# Designing a nanobody against a winged helix-turn-helix protein

A lone histidine, the only one in the target sequence, sits on a helix that the starting nanobody touches. The target is a winged helix-turn-helix domain-containing protein from Oscillospiraceae, possibly one domain of it. Every structure and binding effect here is inferred by computation, not observed.

Target sequence: MNERETQKKIILEHLTAGEKLTPADAFRLTGSTRLSARIYDLRRDGYVINTEMITVRNRFGRTATVAQYSMEANSIEQVQ

Starting nanobody: QVQLVESGGGSVQAGGSLRLSCAASGVTYERLPMGWFRQAPGKQREFVAAITWSTGSTYYADSVKGRFTITRDNAKNTMYLQMDSLKPEDTAVYYCNAVFLSSSGRLLQYWGQGTQVTVSS

Predicted structure:
């Protein structure tokens, strides 16, 4: 499995676990800064992934708007 | 057919400990996260803890952080929930949950039948 596919799987697993992921979260998990590219790949594979833009502040009062990605629990097929 | 079997539930006094197990059998698909949910009478089912197989990352509801520990044994397809410093509000049916990735890319979620945990004051 190549690095791109490994990163996709890690991101998919954490979204499946109900975690909401920002680029900083994904970097911590995979070492990669390319979360939006992996989300694009996952959406092409057919996964329903939501984007919410959130505002974060650093300790110096500066703000940034970042994407936060999530997967709804109801989008996972229940098998008994 | 995948089956999830919980064990380790029971009755304990407040401040006590219990250890839950969830064994998965019939696993033929790629494993994604496993976890625990709980449901008290009259309440919605709530998330308790999860563990990822890819990174071993653990995730806990705020109400259990510092008291519960989730671990896994990949060779046995089993995960565990160590519950310490139990409180009456932890009383619930605890459900094992697992998600698998089929060869066609479908996310398939399985639930166990549940195990009762009762914490007396």
């Amino acid at each position: 499995m190549n690095e791109r596919e490994t990163q996709k799987k890690i991101i998919l697993e954490h979204l499946t676990a109900g975690e909401k992921l920002t680029p900083a979260d994904a970097f911590r998990l995979t070492g990669s800064t390319r979360l939006s590219a992996r989300i694009y790949d996952l959406r092409r594979d057919g996964y329903v992934i939501n984007t919410e833009m959130i505002t974060v502040r650093n300790r110096f009062g500066r703000t940034a708007t970042v994407a936060q990605y999530s997967m709804e629990a109801n989008s996972i097929e229940q098998v008994q | 057919q995948v089956q999830l079997v919980e064990s380790g539930g029971g009755s304990v006094q407040a401040g006590g400990s219990l250890r839950l197990s969830c064994a998965a059998s019939g696993v033929t698909y790629e494993r994604l996260p496993m976890g625990w949910f709980r449901q008290a009478p009259g309440k919605q089912r709530e998330f308790v803890a999860a563990i990822t197989w890819s990174t071993g990352s653990t995730y806990y509801a705020d109400s259990v952080k510092g008291r519960f520990t989730i671990t896994r044994d990949n060779a046995k397809n089993t995960m565990y929930l160590q519950m310490d410093s139990l409180k009456p509000e932890d009383t619930a049916v605890y459900y094992c949950n697992a998600v698998f990735l089929s060869s066609s890319g479908r996310l398939l979620q399985y639930w166990g039948q549940g195990t009762q945990v009762t914490v007396s004051s």

Residues are numbered sequentially along each chain, without antibody numbering. Initially, the binder's CDR1 and CDR2 loops meet the helix bearing target His14, while CDR3 runs along a loop near the target's C-terminus. Each candidate carries replacements in the binder and is compared with the incumbent, the best design so far.

## Tyrosine 59 to lysine

Is predicted binding diminished when tyrosine 59 becomes lysine?

Result: No, it is enhanced, and this candidate becomes the incumbent. In CDR2, Tyr59 rests against target Glu19, whereas Lys59 only grazes target Gly18. Binder Thr55 also stops leaning on target His14. A positive charge might suit this acidic neighborhood, but no salt bridge appears, and the contacts leave the gain unexplained.

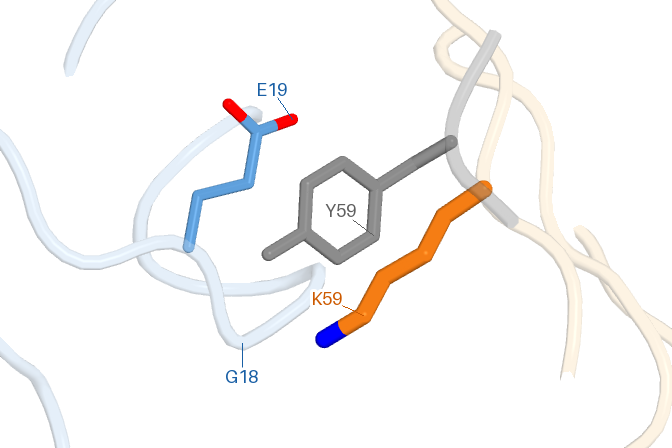
Tyrosine 59 to lysine near target Gly18 and Glu19, with the old side chain gray, the new one orange and target residues blue. Dashes in these pictures mark polar contacts in a single prediction; only those that persist from model to model count as bonds in the text.

## Glutamate 30 to aspartate, lysine 59 to tyrosine

Would glutamate 30 to aspartate, with lysine 59 to tyrosine, be a gain or a loss for predicted binding?

Result: A loss. The shorter CDR1 acid keeps the salt bridge to target Lys9. Tyr59 touches and hydrogen-bonds to target Glu19, while binder Thr55 and Ser57 gain contact with target His14. Added contacts evidently do not guarantee improvement, and this pair cannot show which replacement is responsible.

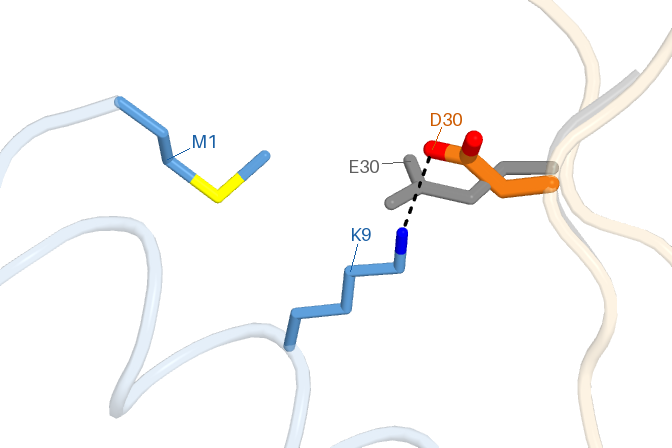
Glutamate 30 to aspartate, with target Met1 and Lys9.

## Leucine 107 to tyrosine

Is leucine 107 to tyrosine tolerated without loss of predicted affinity?

Result: No, the loss is large, and no reliable binding arrangement emerges. In CDR3, Leu107 nestles among target Leu12, Tyr47, Met71 and Ile76, its backbone hydrogen-bonded to that of target Glu77. This largely hydrophobic pocket probably cannot accommodate a longer, rigid ring with a polar tip.

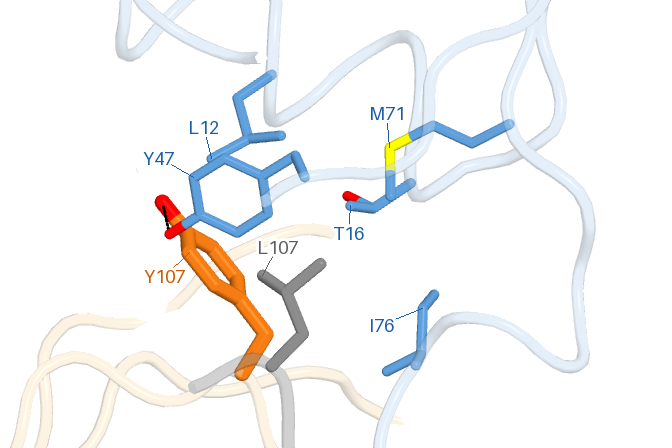
Leucine 107 to tyrosine, with target Leu12, Thr16, Tyr47, Met71 and Ile76.

## Glutamine 109 to arginine

Good or bad for predicted binding: glutamine 109 to arginine?

Result: Neither, so the incumbent stays. This CDR3 residue keeps its backbone hydrogen bonds to target Glu77 and Val79. Arginine gives up a hydrogen bond to target Gln78 but still touches it and also reaches target Ile76, apparently an even trade.

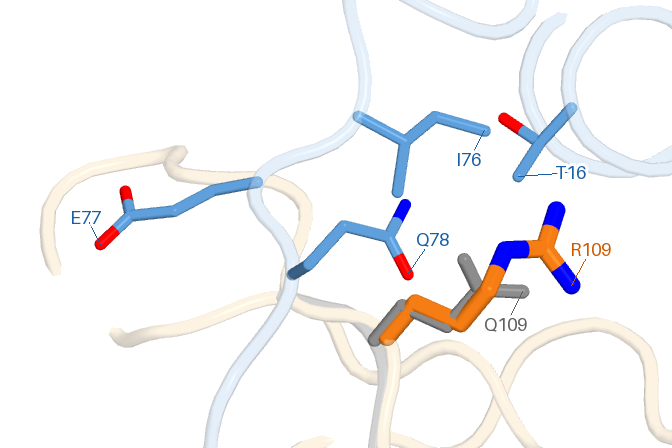
Glutamine 109 to arginine, with target Thr16, Ile76, Glu77 and Gln78.

## Leucine 101 to aspartate

Suppose leucine 101 to aspartate is said to impair predicted recognition of the target. True?

Result: True. In CDR3, Leu101 touches target Leu12; Asp101 instead meets and hydrogen-bonds to target Tyr47, which loses its bond to the backbone of binder Gly105. That disruption, or the cost of placing a charge beside a hydrophobic patch, may explain the decline.

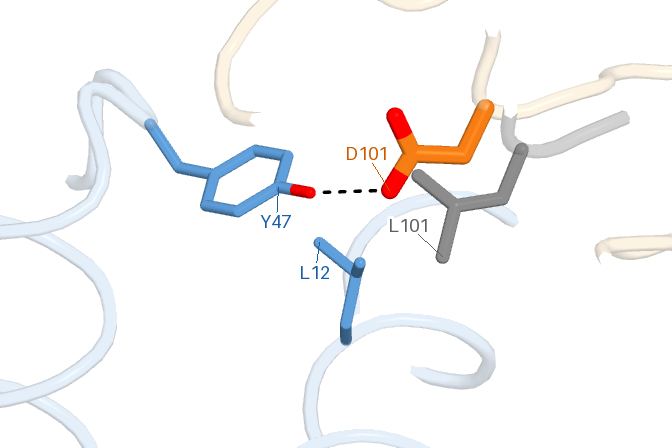
Leucine 101 to aspartate, with target Leu12 and Tyr47.

## Arginine 31 to isoleucine, serine 54 to threonine

Is arginine 31 to isoleucine, with serine 54 to threonine, likely to strengthen binding?

Result: Yes, the prediction improves, making this the incumbent. Neither residue at CDR1 position 31 touches the target consistently. In CDR2, threonine retains serine's hydroxyl and its backbone and side-chain hydrogen bonds to target Glu13. Binder Leu32 gains contact with target Leu12 as binder Pro33 leaves target Glu13. CDR1 may settle better, but neither replacement can be credited alone.

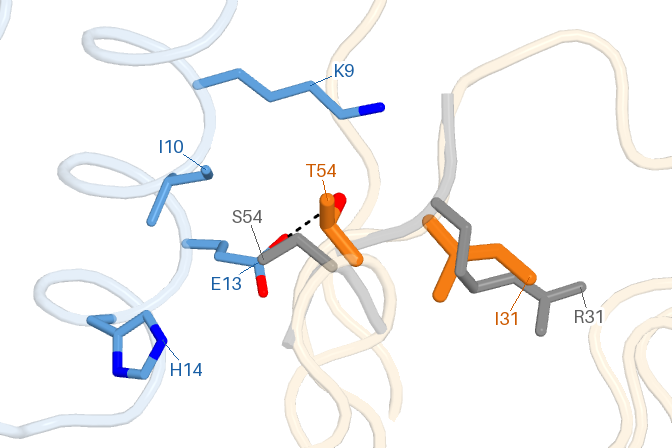
Serine 54 to threonine and arginine 31 to isoleucine, with target Lys9, Ile10, Glu13 and His14.

## Serine 57 to proline

Is modelled binding diminished in the serine 57 to proline candidate?

Result: No, it is essentially unchanged, and serine stays. In CDR2, Ser57 only brushes target His14 and Glu19. Proline's ring settles against that histidine, while binder Leu101 loses touch with target Leu12. Position 57 seems peripheral.

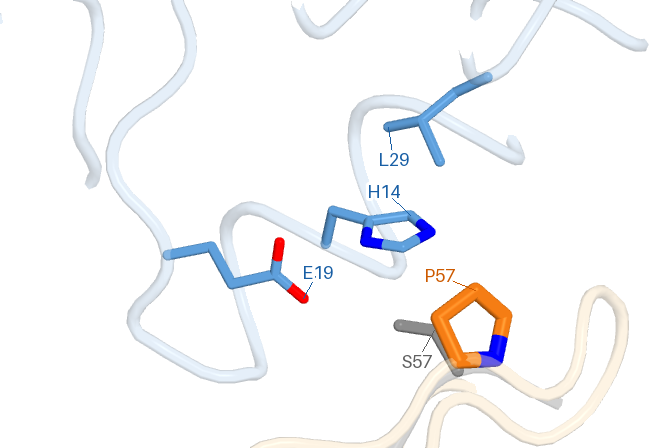
Serine 57 to proline, with target His14, Glu19 and Leu29.

## Glutamate 30 to aspartate, proline 33 to threonine

Would glutamate 30 to aspartate, with proline 33 to threonine, bring a predicted gain or loss in binding?

Result: Neither, and the pair is dropped. Both CDR1 positions keep their partners: target Lys9 for the acid, target Thr16 and Ala17 for position 33. Binder Ser57 gains a hydrogen bond to target Glu19, while binder Leu32, Leu101 and Leu107 all lose contact with target Leu12, at no evident net cost.

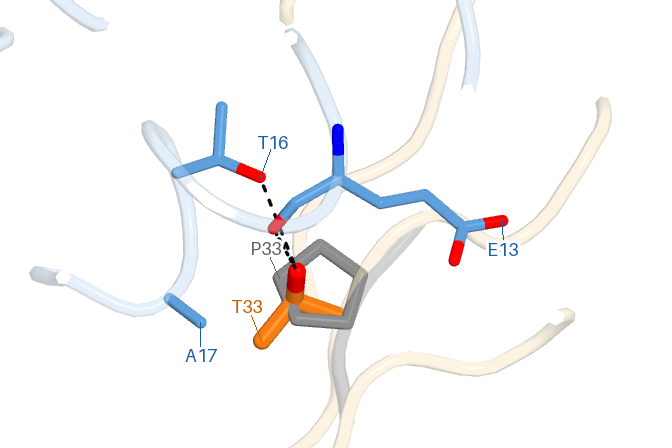
Proline 33 to threonine, with target Glu13, Thr16 and Ala17.

## Glutamine 109 to arginine, alongside Ile31 and Thr54

Does the present incumbent tolerate glutamine 109 to arginine without losing predicted affinity?

Result: Yes, and it even improves, giving a new incumbent. Arginine again trades the hydrogen bond to target Gln78 for contact with target Ile76. This time binder Lys59 also bonds to the backbone of target Gly18, while binder Leu101 leaves target Leu12. The same local exchange was neutral earlier, so its value appears to depend on context.

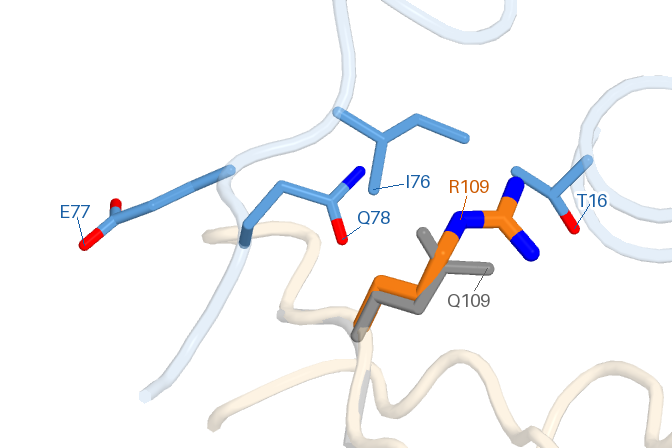
Glutamine 109 to arginine, with target Thr16, Ile76, Glu77 and Gln78.

## Lysine 59 to tyrosine

Good or bad for computed binding: lysine 59 to tyrosine on its own?

Result: Neither, so lysine stays. Its bond to the backbone of target Gly18 gives way to a ring that touches target His14 and Glu19 and hydrogen-bonds to the histidine. Binder Val99 loses contact with target Ile76. Lysine's earlier advantage does not carry over to this background.

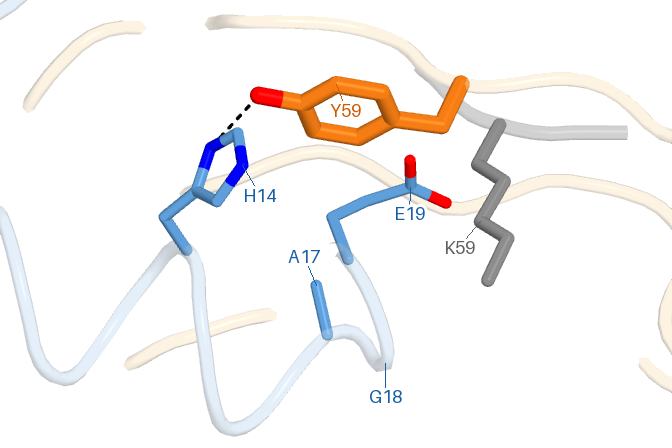
Lysine 59 to tyrosine, with target His14, Ala17, Gly18 and Glu19.

## Alanine 50 to proline, leucine 101 to phenylalanine

Claim: alanine 50 to proline, with leucine 101 to phenylalanine, would impair predicted recognition. True?

Result: True, and severely. In CDR2, Ala50 skims target Ala17, whereas Pro50 meets target Glu19. Phe101 presses against target Tyr47, which leucine hardly reached. Binder Phe47 and Ser57 gain contacts, but binder Leu32 leaves target Leu12, Glu30 loosens against target Lys9, and Thr55 loses its bond to target His14. Proline's backbone constraint or phenylalanine's bulk could be shifting the whole fit.

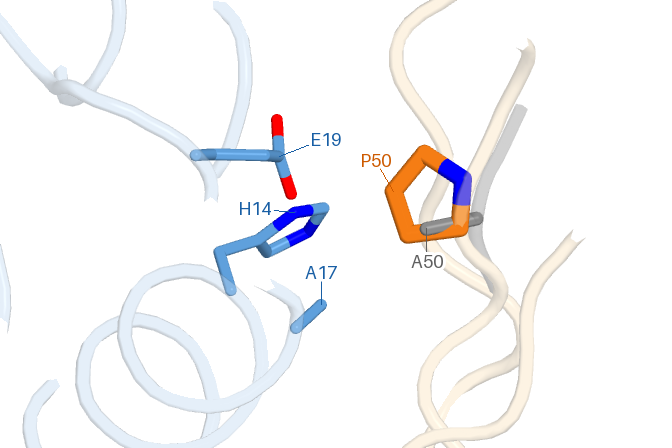
Alanine 50 to proline, with the old binder laid onto the new pose beside target His14, Ala17 and Glu19.

## Threonine 52 to asparagine

Is threonine 52 to asparagine likely to strengthen binding?

Result: No, it is predicted to be neutral, and threonine stays. This CDR2 position lies against target Glu13 and His14 either way. The amide adds hydrogen bonds to target His14 and Glu19, while binder Lys59 loses its bond to target Gly18. The new bonds may merely replace bonds to water.

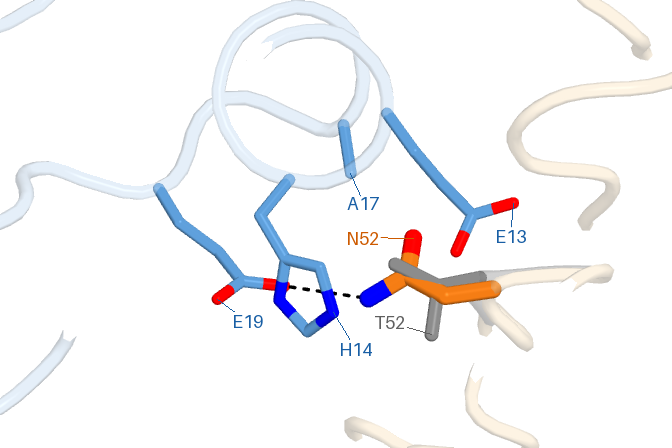
Threonine 52 to asparagine, with target Glu13, His14, Ala17 and Glu19.

## Proline 33 to tyrosine, threonine 54 to asparagine

Is predicted binding diminished by proline 33 to tyrosine with threonine 54 to asparagine?

Result: Yes, diminished. Tyr33 still touches target Thr16 and Ala17, and Asn54 keeps bonding to target Glu13 while also leaning on it. However, binder Trp53 loses its backbone bond to that glutamate, binder Lys59 releases target Gly18, and binder Leu101 replaces Leu32 against target Leu12. The larger side chains may displace their neighbors, though their effects cannot be separated.

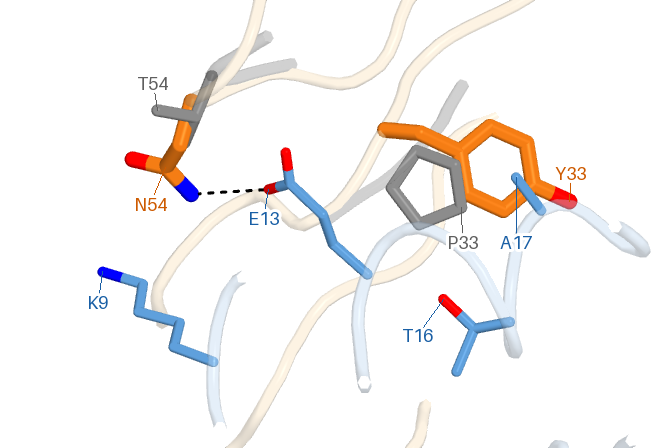
Proline 33 to tyrosine and threonine 54 to asparagine, with target Lys9, Glu13, Thr16 and Ala17.

## Serine 57 to threonine, lysine 59 to tyrosine

Would serine 57 to threonine, with lysine 59 to tyrosine, be a gain or a loss for modelled binding?

Result: Neither, and the incumbent holds. Thr57 touches target His14 more fully than serine does. Tyr59 again exchanges target Gly18 for His14 and Glu19, and binder Arg109 bonds to the backbone of target Thr16. Extra contact around the histidine again brings no clear benefit.

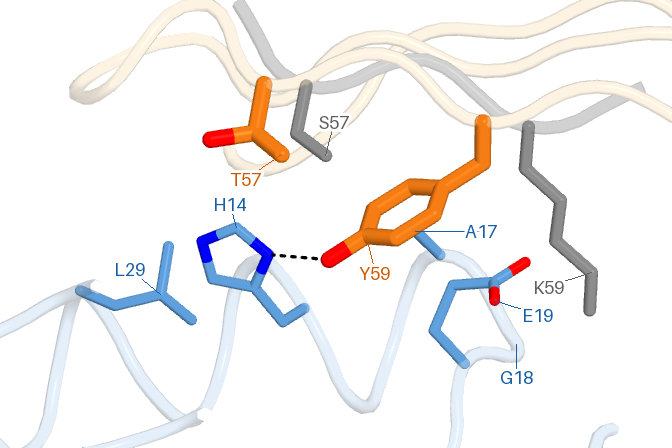
Lysine 59 to tyrosine and serine 57 to threonine, with target His14, Ala17, Gly18, Glu19 and Leu29.

## Proline 33 to asparagine, threonine 55 to leucine

Is proline 33 to asparagine, with threonine 55 to leucine, tolerated without loss of predicted affinity?

Result: Yes, it even improves, and this candidate becomes the incumbent. Asn33 hydrogen-bonds to target Thr16 and the backbone of target Glu13, which proline's side chain cannot do, and still touches target Ala17. In CDR2, Leu55 abandons threonine's bond to target His14 and extends its contact from target Ile10 to Leu29 as well.

Binder Thr54 also reaches target Ile10, and binder Arg109 bonds to target Thr16, while binder Glu30, Lys59 and Val99 shed contacts. Both replacements plausibly match their surroundings, one polar and one hydrophobic, but either could supply the gain.

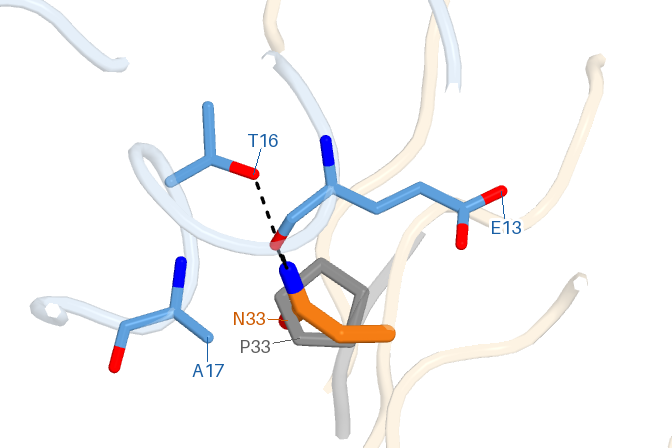
Proline 33 to asparagine, with target Glu13, Thr16 and Ala17.

## Arginine 109 to leucine

Good or bad for predicted binding: arginine 109 to leucine?

Result: Neither, so arginine stays. Leucine loses the contacts with target Thr16 and Ile76 but keeps the backbone bonds to target Glu77 and Val79. Framework Trp111 of the binder now touches target Gln78 without hydrogen-bonding to it. Position 109 seems to contribute mainly through its backbone.

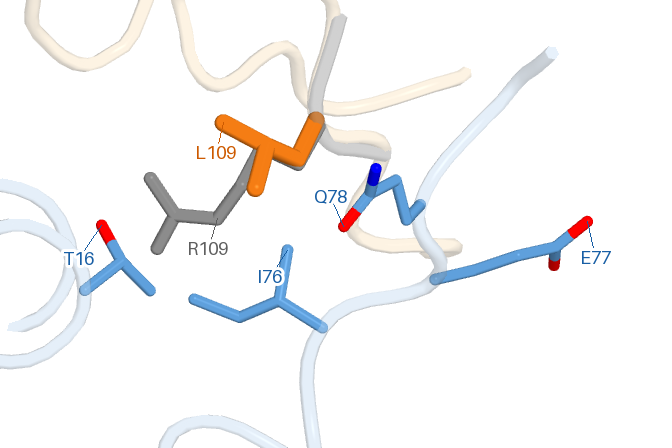
Arginine 109 to leucine, with target Thr16, Ile76, Glu77 and Gln78.

## Leucine 32 to arginine, arginine 109 to lysine

Statement: leucine 32 to arginine, with arginine 109 to lysine, would impair predicted recognition. True?

Result: True, drastically, with no dependable pose for the complex. In CDR1, Leu32 lies against target Lys9, Leu12 and Glu13, where arginine would put a bulky positive group near a lysine and a leucine. Lysine at 109 keeps the charge of the arginine that reached target Thr16 and Ile76. Since 109 accepts varied side chains, Arg32 is the likelier cause, although it is not tested alone.

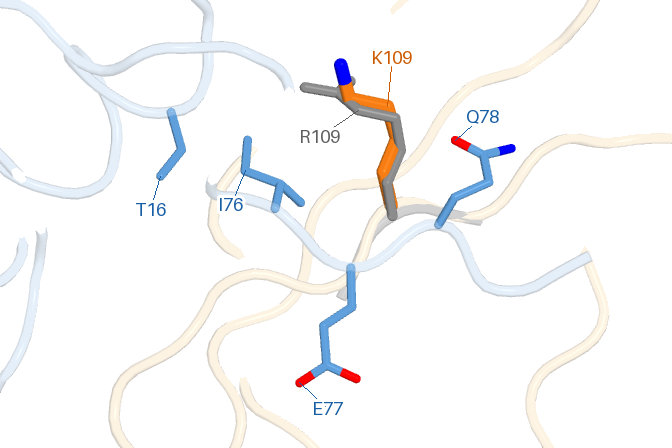
Arginine 109 to lysine, with the variant laid onto the earlier design's pose beside target Thr16, Ile76, Glu77 and Gln78.

## Threonine 52 to histidine

Is threonine 52 to histidine likely to strengthen binding?

Result: No, the prediction is about level, and threonine stays. The ring keeps contact with target Glu13 and His14, reaches Glu19, and hydrogen-bonds to the latter two. Binder Ser57, Lys59 and Val99 gain contacts, but binder Leu55 leaves target Leu29. As with asparagine, added polar bonds yield no net advantage.

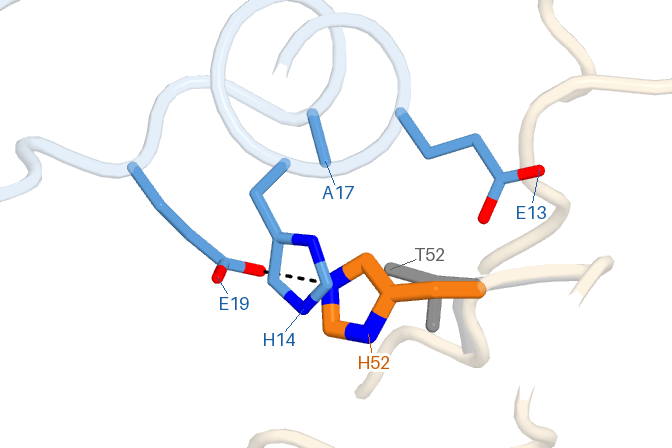
Threonine 52 to histidine, with target Glu13, His14, Ala17 and Glu19.

## What this target wants from a binder

The best design carries Ile31, Asn33, Thr54, Leu55, Lys59 and Arg109. Its modelled interface is confident, and it is predicted to bind far better than the start.

Final nanobody: QVQLVESGGGSVQAGGSLRLSCAASGVTYEILNMGWFRQAPGKQREFVAAITWTLGSTKYADSVKGRFTITRDNAKNTMYLQMDSLKPEDTAVYYCNAVFLSSSGRLLRYWGQGTQVTVSS

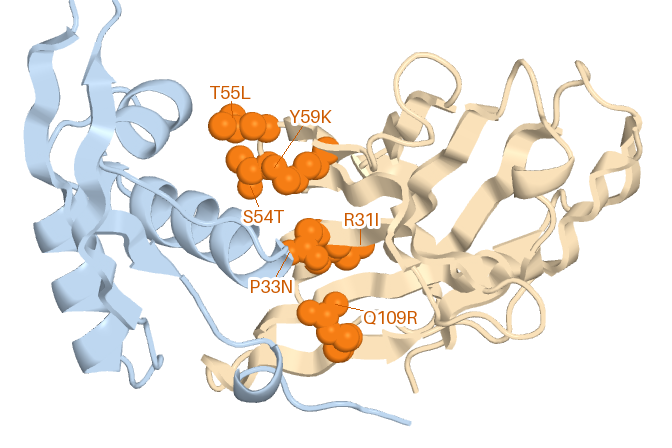
The final complex, with the target pale blue, the binder pale orange and side chains that differ from the start as orange spheres.

The predictions favor a binder that holds both the target's helix and its terminal loop. In CDR3, they favor leucine at 107 for the pocket of target Leu12, Tyr47, Met71 and Ile76, with the backbones of binder 107 and 109 bonded along target Glu77 and Val79. Binder Arg106 pairs with target Glu77 and Leu108 and Tyr110 cover target Val79, though these three go untested.

Along the helix, the favored arrangement has an acid at binder 30 for target Lys9, leucine at 32, and a small hydroxyl side chain at 54 for target Glu13. Asn33 and Leu55, favored as a pair, offer hydrogen bonds near target Thr16 and hydrophobic contact with target Ile10 and Leu29. Binder positions 52, 57, 59 and 109 allow some variety, and extra bonds to target His14 or Glu19 bring no clear predicted reward.

The predictions disfavor tyrosine at binder 107 and aspartate at 101. They also disfavor the pairs Arg32 with Lys109, Pro50 with Phe101, Tyr33 with Asn54, and Asp30 with Tyr59, although no single member is proved responsible.